The target is a NUDIX hydrolase from Pseudomonadota, a member of a family of enzymes that typically cleave nucleoside diphosphates linked to another group. The sequence may be one domain of a longer protein.

Target sequence: MSVKARPVVSTGAIIWRGGEVLLIRRGKPPFQGEWSIPGGKVEFGERLEEALIREVREETGVEIALTGLIGVYESLGADWHYVMVDYAARWISGAPRAGDDALDARFVPYEDALELIAWDTTRTALRDALAQRDRRPGPA

The binder is a nanobody, numbered here sequentially along the chain rather than by an antibody scheme.

Starting binder sequence: QVQLQESGGGLVQPGGSLRLSCAASGTIDRGSPMGWYRQAPGKERELVASIIMPFGTEYAESVEGRFTISRDNVKNTLYLQMNSLKPEDTAMYYCRDGSTDSWGQGTQVTVSS

Structure prediction before any mutation:
């Protein structure tokens, strides 16, 4: 049986503009039509932070500054092992526009993001990001 | 438990395409890991493709680039698009919902030699 022996790693960004966060609506399979945070699968040889800033620019047209790690989130079972590394960021400039792979890109109020995101892993990351933002410790 | 029903299998020539569907008879959480498995005669059941929001998709090496898994939340349906089919793809194909550990009855795919 050819089961992959390695975890699949993805990254994402929770990007703040005031009380709003940036979401994209996916335009291609496998999750066409679903709202998500910007980001994607880690490729061999990519540095996470540089790739994430580039991906956000390509997917949405905005410039961001990463402000810290939110957390590492896992889903693990008999036949799968997924790892997501999510970063907090601040919007710097640009009006969101959907890139080639998206149906929509927009800033939405934080509470609306919780309703649009239909799965627990990213909802947990959103709550963690808010909790960390409210504390505003130094980098950490 | 969620009941799953596969369809779309059949007999096809090498190089052909099929699209398998897996309809669910209940609510499947959007974050639930789902997948397609296959079992050829005399072989163990193997994972073909998996999908889990937000992490993405994974494919068995033997089908990478030829098969595409997708999910339609409005229709509550999981799909497997199979292109460039080969005789070694001949198997019974099963849909699985990992959160409930539910399986479908299977749909036969036969690629003629």
């Amino acid at each position: 049986m050819s089961v992959k022996a390695r975890p699949v790693v993805s990254t994402g960004a929770i990007i703040w503009r005031g009380g709003e966060v940036l979401l994209i609506r996916r335009g291609k399979p496998p999750f066409q039509g679903e709202w998500s945070i910007p980001g994607g699968k880690v490729e061999f040889g990519e540095r996470l932070e540089e790739a994430l800033i580039r991906e956000v620019r390509e997917e949405t047209g905005v410039e961001i500054a990463l402000t810290g790690l939110i957390g590492v989130y896992e889903s693990l079972g008999a036949d799968w092992h997924y790892v997501m590394v999510d970063y907090a960021a601040r919007w710097i400039s640009g009006a969101p526009r959907a890139g080639d792979d998206a149906l929509d890109a927009r800033f939405v109020p934080y509470e609306d993001a919780l309703e649009l995101i239909a799965w627990d892993t990213t909802r947990t990351a959103l709550r963690d990001a808010l909790a960390q933002r409210d504390r505003r410790p130094g980098p950490a | 438990q969620v009941q799953l029903q596969e369809s779309g299998g059949g007999l096809v020539q090498p190089g052909g395409s099929l699209r398998l569907s897996c309809a669910a008879s209940g609510t499947i959480d959007r974050g639930s890991p789902m997948g397609w498995y296959r079992q050829a005669p005399g072989k163990e059941r193997e994972l073909v493709a998996s999908i889990i929001m937000p992490f993405g998709t994974e494919y068995a090496e033997s089908v990478e680039g030829r098969f595409t898994i997708s999910r339609d939340n409005v229709k509550n349906t999981l799909y497997l698009q199979m292109n460039s089919l080969k005789p070694e793809d001949t198997a019974m194909y099963y849909c699985r919902d990992g959160s409930t550990d539910s399986w479908g009855q299977g749909t036969q795919v036969t690629v003629s030699s």

Every structure and every binding result described here comes out of a computer model; nothing has been measured at the bench.

The starting nanobody sits on a surface built from target strands, with Val8, Glu34, Lys41, Trp80, Tyr82 and Met84, and from target loops, with Pro30, Phe31, Asp79, Ala118 and Trp119. It is a mixed site: greasy and aromatic patches with charges between them. The binder's second loop, residues 50 to 58, covers most of it. The first loop contributes Arg30, which pairs with target Glu34, and Pro33, which rests on target Trp80. From the third loop, Arg96 forms a salt bridge with target Asp79. Each variant below is built on the best design so far; one predicted to bind better takes over that role, and any other is set aside.

Tyrosine in place of Arg30 together with valine in place of Phe55, vs. the best design so far: predicted weaker. Arg30, in the first loop, pairs with target Glu34 and touches Ala118. Phe55, in the second loop, lies against target Tyr82, Val83 and Met84. The model finds no placement it trusts for the variant, so the new contacts can't be read. Valine offers less surface than phenylalanine, which may contribute, but the two changes aren't separated.

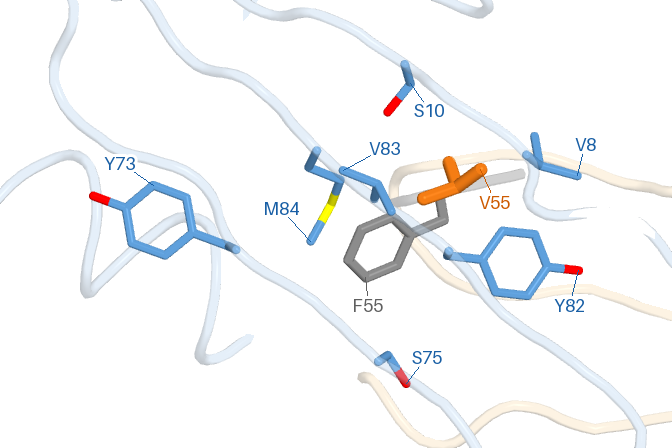
Valine in place of Phe55, with the old side chain in gray, the new one in orange and target residues, including Tyr82, Val83 and Met84, in blue. Each close-up shows one of several predicted models, with close polar atoms joined by dashes; only those that persist from model to model count as bonds in the text.

The modeled complex suggests that glutamate in place of Ile51 with histidine in place of Met53, versus the best design so far, loosens binding to the target. Both residues are in the second loop. Ile51 sits on target Pro30 and Phe31; Met53 reaches Phe31, Glu34 and Trp119. Again no reliable arrangement emerges. Glutamate brings a negative charge to a greasy patch, a plausible reason for some of the loss, though histidine may share it.

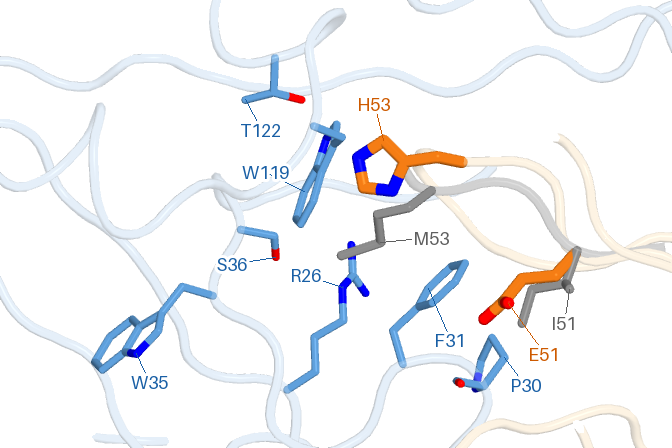
Glutamate in place of Ile51 and histidine in place of Met53, laid onto the earlier design's pose, near target Pro30, Phe31 and Trp119.

Seemingly, the predicted affinity of the variant with histidine in place of Pro54, compared with that of the best design so far, is lower. This change stands alone. Pro54, in the second loop, is a compact side chain held against target Met84 and Trp119. What histidine touches instead remains unclear, as the model is unsure of the pose. Its greater bulk is one possible reason for the loss.

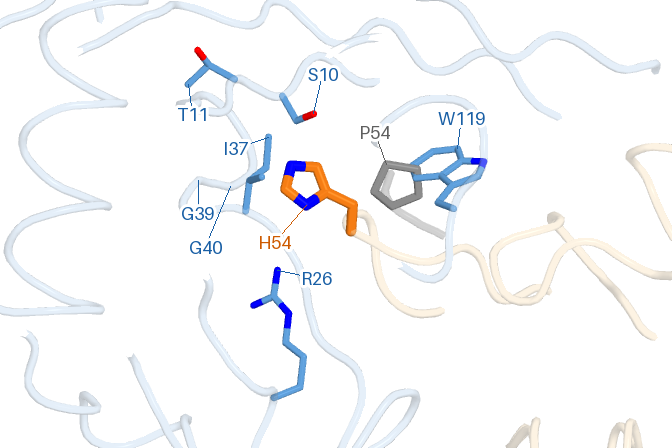
Histidine in place of Pro54, with target Arg26, Ile37 and Trp119 among the residues drawn.

Were the binder to take on arginine in place of Gly31 and phenylalanine in place of Pro33, the predicted result would be a loss of binding. Both lie in the first loop. Gly31 only grazes target Trp119, while Pro33 rests on target Trp80. The variant has no dependable modeled pose. Both newcomers are much larger than the residues they replace, so crowding may be to blame, but neither change can be singled out.

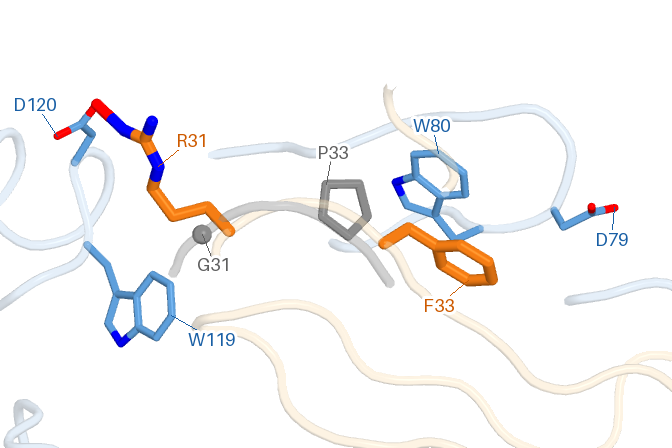
Arginine in place of Gly31 and phenylalanine in place of Pro33, near target Asp79, Trp80, Trp119 and Asp120.

Valine in place of Pro33 with phenylalanine in place of Glu58 is likely, relative to the best design so far, detrimental to binding the target, by the model's prediction. Pro33 covers target Trp80. Glu58, at the end of the second loop, touches target Val8 and forms a salt bridge with Lys41. The new contacts are too uncertain to describe. Phenylalanine can't replace that polar partnership, which may matter here; valine's share is unknown.

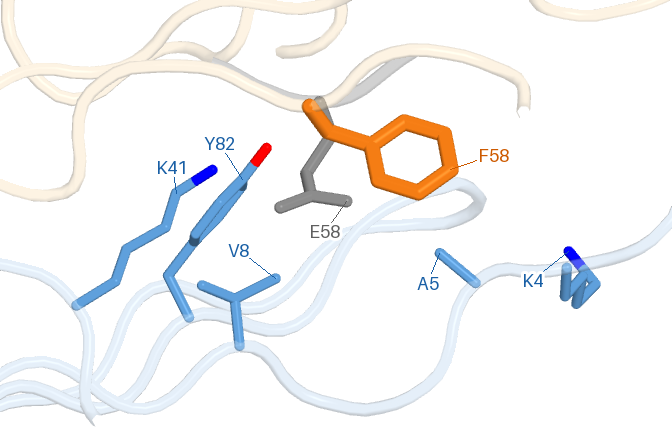
Phenylalanine in place of Glu58, near target Val8, Lys41 and Tyr82.

Tryptophan in place of Pro54, vs. the best design so far: predicted weaker. Pro54 still lies between target Met84 and Trp119, and an aromatic residue might seem at home beside that tryptophan. The model can't place the variant with any confidence, however. Tryptophan is far bulkier than proline, and as with histidine, size is a reasonable suspect.

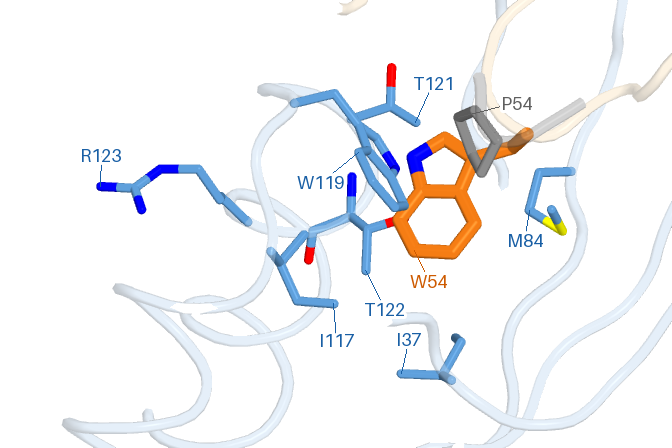
Tryptophan in place of Pro54, laid onto the earlier design's pose, near target Met84, Trp119 and Thr121.

The modeled complex suggests that leucine in place of Met53, versus the best design so far, loosens binding to the target. Met53 touches target Phe31, Glu34 and Trp119. Leucine is also greasy and of similar size, yet its modeled position is not trustworthy. The contacts therefore don't explain this result.

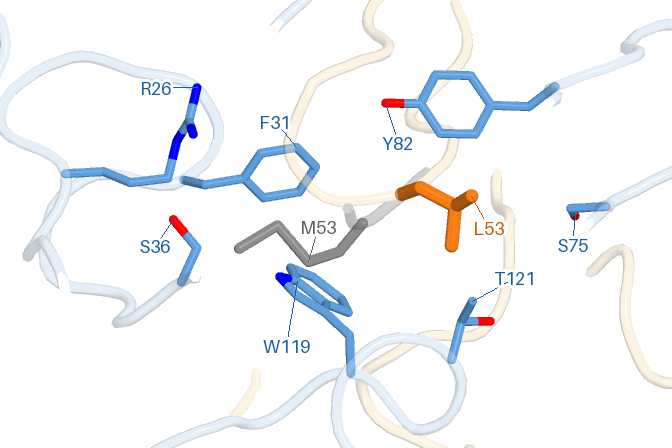
Leucine in place of Met53, near target Phe31, Tyr82 and Trp119.

Seemingly, the predicted affinity of the variant with tyrosine in place of Arg30 and leucine in place of Ile51, compared with that of the best design so far, is lower. Arg30 holds its salt bridge to target Glu34, and Ile51 its contact with Pro30 and Phe31. The model gives no firm picture of what follows. Tyrosine lacks arginine's positive charge, a likely handicap beside a glutamate, but the leucine may contribute too.

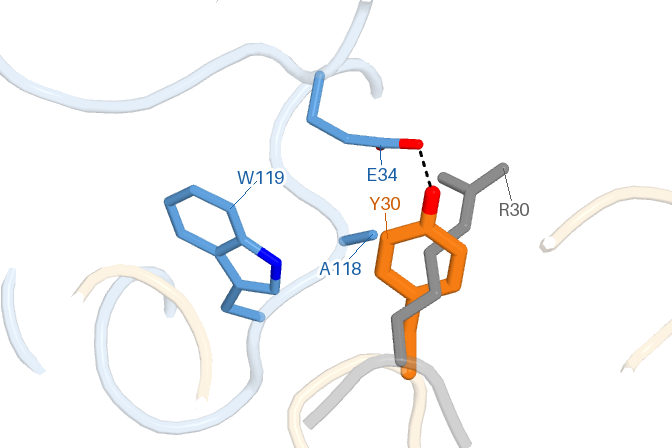
Tyrosine in place of Arg30, near target Glu34, Ala118 and Trp119.

Were the binder to take on asparagine in place of Gly31 and glutamine in place of Glu58, the predicted result would be an improvement in binding. This variant becomes the best design so far. Where Gly31 only grazes target Trp119, Asn31 packs against target Asp120 and hydrogen-bonds to both its side chain and its backbone. Gln58 gives up the salt bridge with target Lys41 but keeps Val8, adds Tyr82, and hydrogen-bonds to the backbone of His81. Asparagine's polarity suits the aspartate, which may explain part of the gain; the two changes remain unseparated.

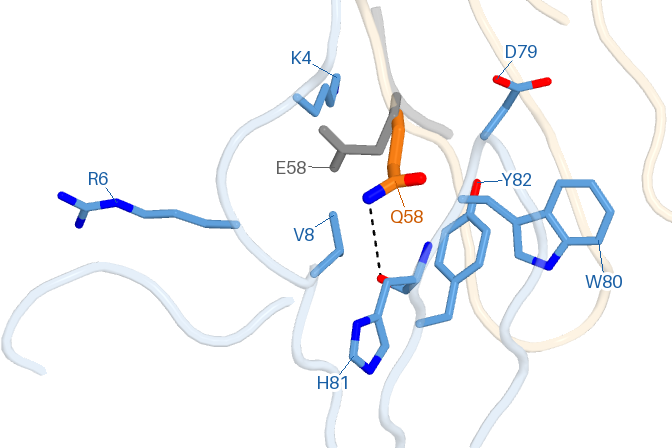
Glutamine in place of Glu58, near target Val8, His81 and Tyr82.

Tryptophan in place of Thr57 is likely, relative to the best design so far, beneficial for binding the target, the model predicts. It is carried forward. Thr57, in the second loop, touches target Pro30 and hydrogen-bonds to Lys41 through its backbone. Trp57 keeps both contacts, spreads onto Phe31 and the Lys41 side chain, and adds a backbone hydrogen bond to Tyr82. The whole pose shifts, and Arg30 loses its salt bridge with target Glu34. The large aromatic surface, well matched to a proline and a phenylalanine, probably outweighs that loss.

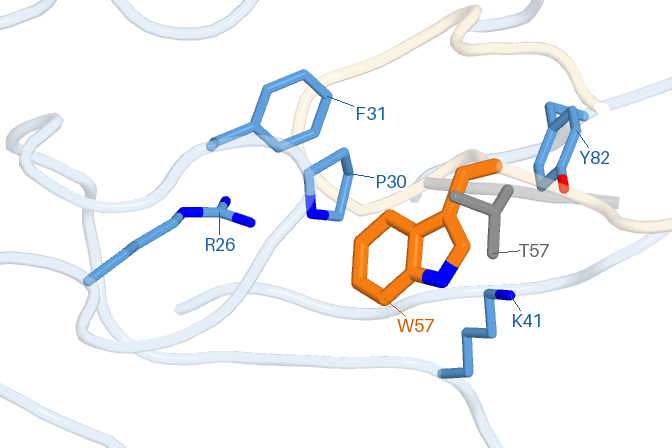
Tryptophan in place of Thr57, near target Pro30, Phe31, Lys41 and Tyr82.

Tyrosine in place of Pro54 together with asparagine in place of Phe55, vs. the best design so far: predicted weaker. In the shifted pose, Pro54 also makes a backbone hydrogen bond to target Arg26, and Phe55 spreads over Ser10, Arg26, Gly39, Gly40 and Met84. Tyr54 keeps Met84 and Trp119 and gains a hydrogen bond to Asp86, but loses the bond to Arg26. Asn55 bonds to Arg26 and keeps only Met84 from the packing. Asparagine's smaller, polar side chain probably costs surface here, though Tyr54 may also do harm.

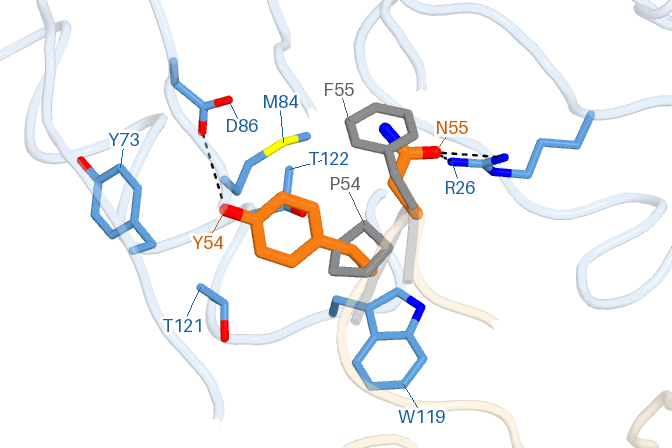
Tyrosine in place of Pro54 and asparagine in place of Phe55, near target Arg26, Met84, Asp86 and Trp119.

The modeled complex suggests that isoleucine in place of Pro33 with valine in place of Ile52, versus the best design so far, loosens binding to the target by a wide margin. Ile33 still covers target Trp80. Ile52, in the second loop, touches Trp80 and Tyr82; the shorter Val52 keeps only Trp80. Nearby, Pro54 loses Met84 and Trp57 loses Phe31. The reduced contact fits a loss, but doesn't show which change drives it.

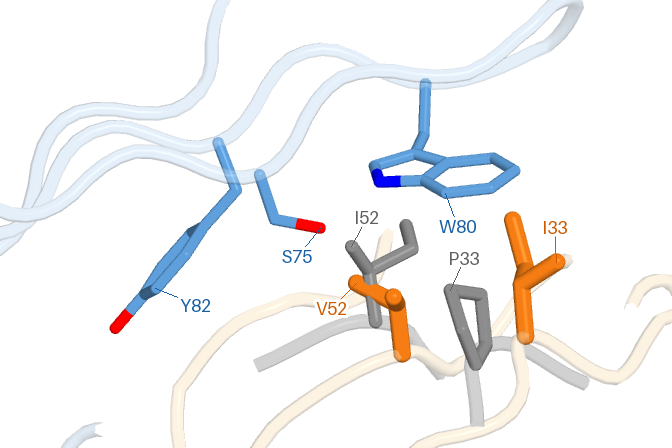
Isoleucine in place of Pro33 and valine in place of Ile52, near target Ser75, Trp80 and Tyr82.

Seemingly, the predicted affinity of the variant with serine in place of Ile51 and aspartate in place of Gly56, compared with that of the best design so far, is far lower. Ile51 lies on target Pro30 and Phe31, while Gly56, also in the second loop, just brushes Tyr82. The model offers no settled pose for the pair. Serine is small and polar where the target is greasy, a plausible part of the loss; the aspartate can't be ruled out.

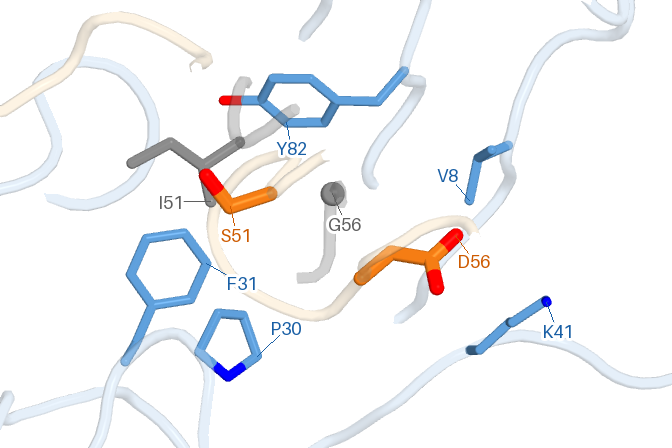
Serine in place of Ile51 and aspartate in place of Gly56, near target Pro30, Phe31 and Tyr82.

Were the binder to take on leucine in place of Ile51 and phenylalanine in place of Pro54, the predicted result would be a large loss of binding. Leu51 keeps target Pro30 and Phe31. Phe54 keeps Arg26, Met84 and Trp119 and even adds Ser36 and Ile37. Around them, however, Phe55 loses Met84 and Trp57 loses Phe31. The bulk of Phe54 may disturb these neighbors, but the paired change leaves that open.

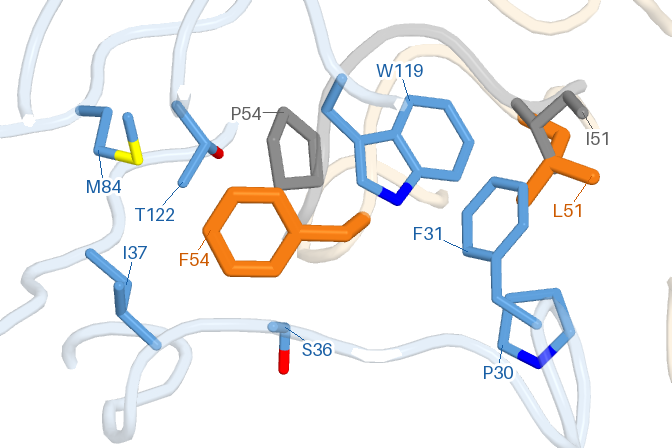
Leucine in place of Ile51 and phenylalanine in place of Pro54, near target Phe31, Ile37, Met84 and Trp119.

Phenylalanine in place of Gly56 with arginine in place of Gln58 is likely, relative to the best design so far, strongly detrimental to binding the target, again as a prediction. Phe56 packs on target Val8, Ser10 and Tyr82, where glycine makes only slight contact. Gln58, which now hydrogen-bonds to the backbone of target Asp79, gives way to an arginine that merely grazes Tyr82. Trp57 also loses its backbone bond to Lys41. A second positive charge near that lysine may be unwelcome, though Phe56 may be equally responsible.

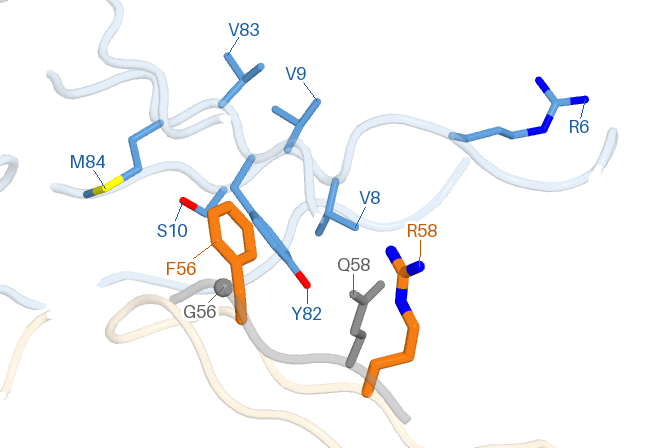
Phenylalanine in place of Gly56 and arginine in place of Gln58, near target Val8, Ser10 and Tyr82.

Lysine in place of Arg30 together with glutamate in place of Gln58, vs. the best design so far: predicted stronger. The variant takes over as the best design so far. Arg30 has had no steady target contact since the pose shifted, and Lys30 makes only light contact with Ala118 and Trp119. Glu58, the residue the starting design carries here, trades the bond to the Asp79 backbone for one to Tyr82. These modest differences don't clearly explain the gain or assign it to either change.

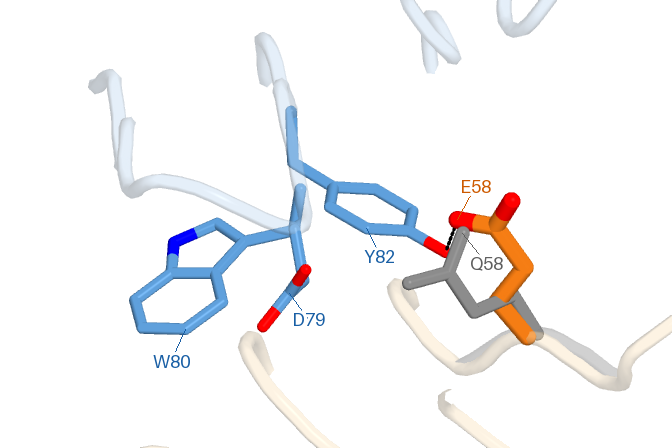
Glutamate in place of Gln58, near target Asp79, Trp80 and Tyr82.

The modeled complex suggests that valine in place of Ile51 with leucine in place of Pro54, versus the best design so far, greatly loosens binding to the target. Val51 still touches target Pro30 and Phe31. Leu54 keeps Trp119 and gains Ser36, but loses Met84 and the backbone bond to Arg26. Phe55 lets go of Gly12 and Arg26, and Trp57 of Phe31. This loss of contact is a plausible cause, shared between two changes.

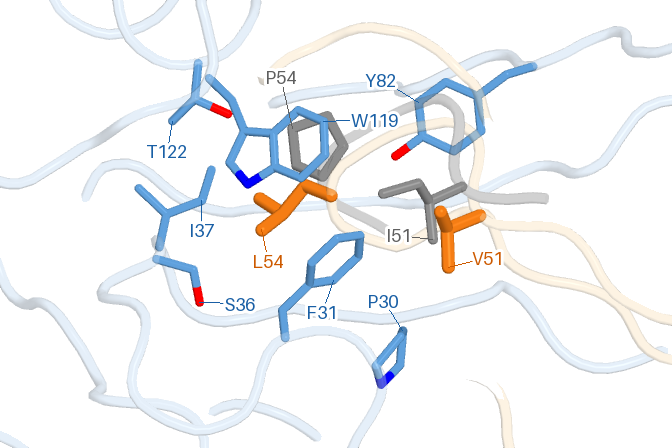
Valine in place of Ile51 and leucine in place of Pro54, near target Phe31, Ser36 and Trp119.

Seemingly, the predicted affinity of the variant with glycine in place of Met53, compared with that of the best design so far, is higher. It becomes the new best design so far. Met53 by this stage packs on target Tyr73, Ser75, Tyr82 and Met84; Gly53 only skims Phe31, Tyr82 and Trp119. Meanwhile Ile52 gains Val8, Pro54 gains Tyr82, and Phe55 gains a backbone hydrogen bond to Tyr82, while Glu58 loses its own bond to that tyrosine. Removing the side chain may give the neighbors room to settle closer.

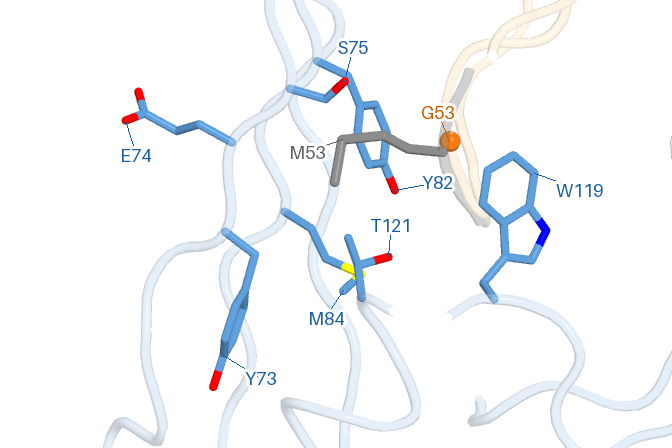
Glycine in place of Met53, near target Tyr73, Ser75, Tyr82 and Met84.

That variant is the overall best, predicted to bind far better than the starting design. It differs from the start at four positions: Lys30, Asn31, Gly53 and Trp57.

Final binder sequence: QVQLQESGGGLVQPGGSLRLSCAASGTIDKNSPMGWYRQAPGKERELVASIIGPFGWEYAESVEGRFTISRDNVKNTLYLQMNSLKPEDTAMYYCRDGSTDSWGQGTQVTVSS

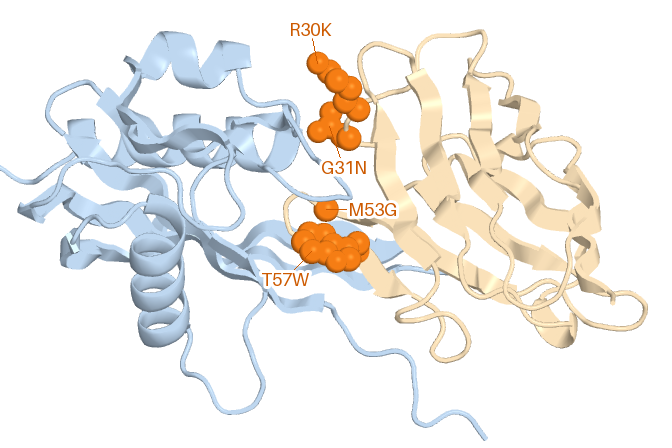
The whole final complex, with the target in pale blue, the binder in pale orange and the side chains that differ from the start as orange spheres.

What the predictions favor is a second loop that lies greasy and close on this target. The clearest single lesson is position 57, where a large aromatic residue covers target Pro30, Phe31 and Lys41. Position 54 favors compact proline: histidine and tryptophan each lose alone, and tyrosine, phenylalanine and leucine lose in company. Position 53 favors glycine in the later pose, while leucine loses alone in the earlier one, so filling this spot looks unnecessary.

Other lessons are less certain because the changes came in pairs. Isoleucine at 51, against target Pro30 and Phe31, outlasts glutamate, serine, leucine and valine. Phenylalanine at 55 outlasts valine and asparagine, proline at 33 outlasts phenylalanine, valine and isoleucine, and isoleucine at 52 outlasts valine. Gly56 is best left alone, since aspartate and phenylalanine both appear in heavy losses. In the first loop, asparagine at 31 suits target Asp120, whereas arginine there appears in a loss. Position 30 seems to prefer a positive charge, with lysine or arginine over tyrosine. Position 58 favors glutamate or glutamine over phenylalanine or arginine.

Some charged contacts were never tested but persist in the final model and seem worth keeping: Arg96 with target Asp79, and Arg71 and Asn73 with target Glu34. The main things to avoid are bulk at 54, polar or charged residues at 51, and a positive charge at 58.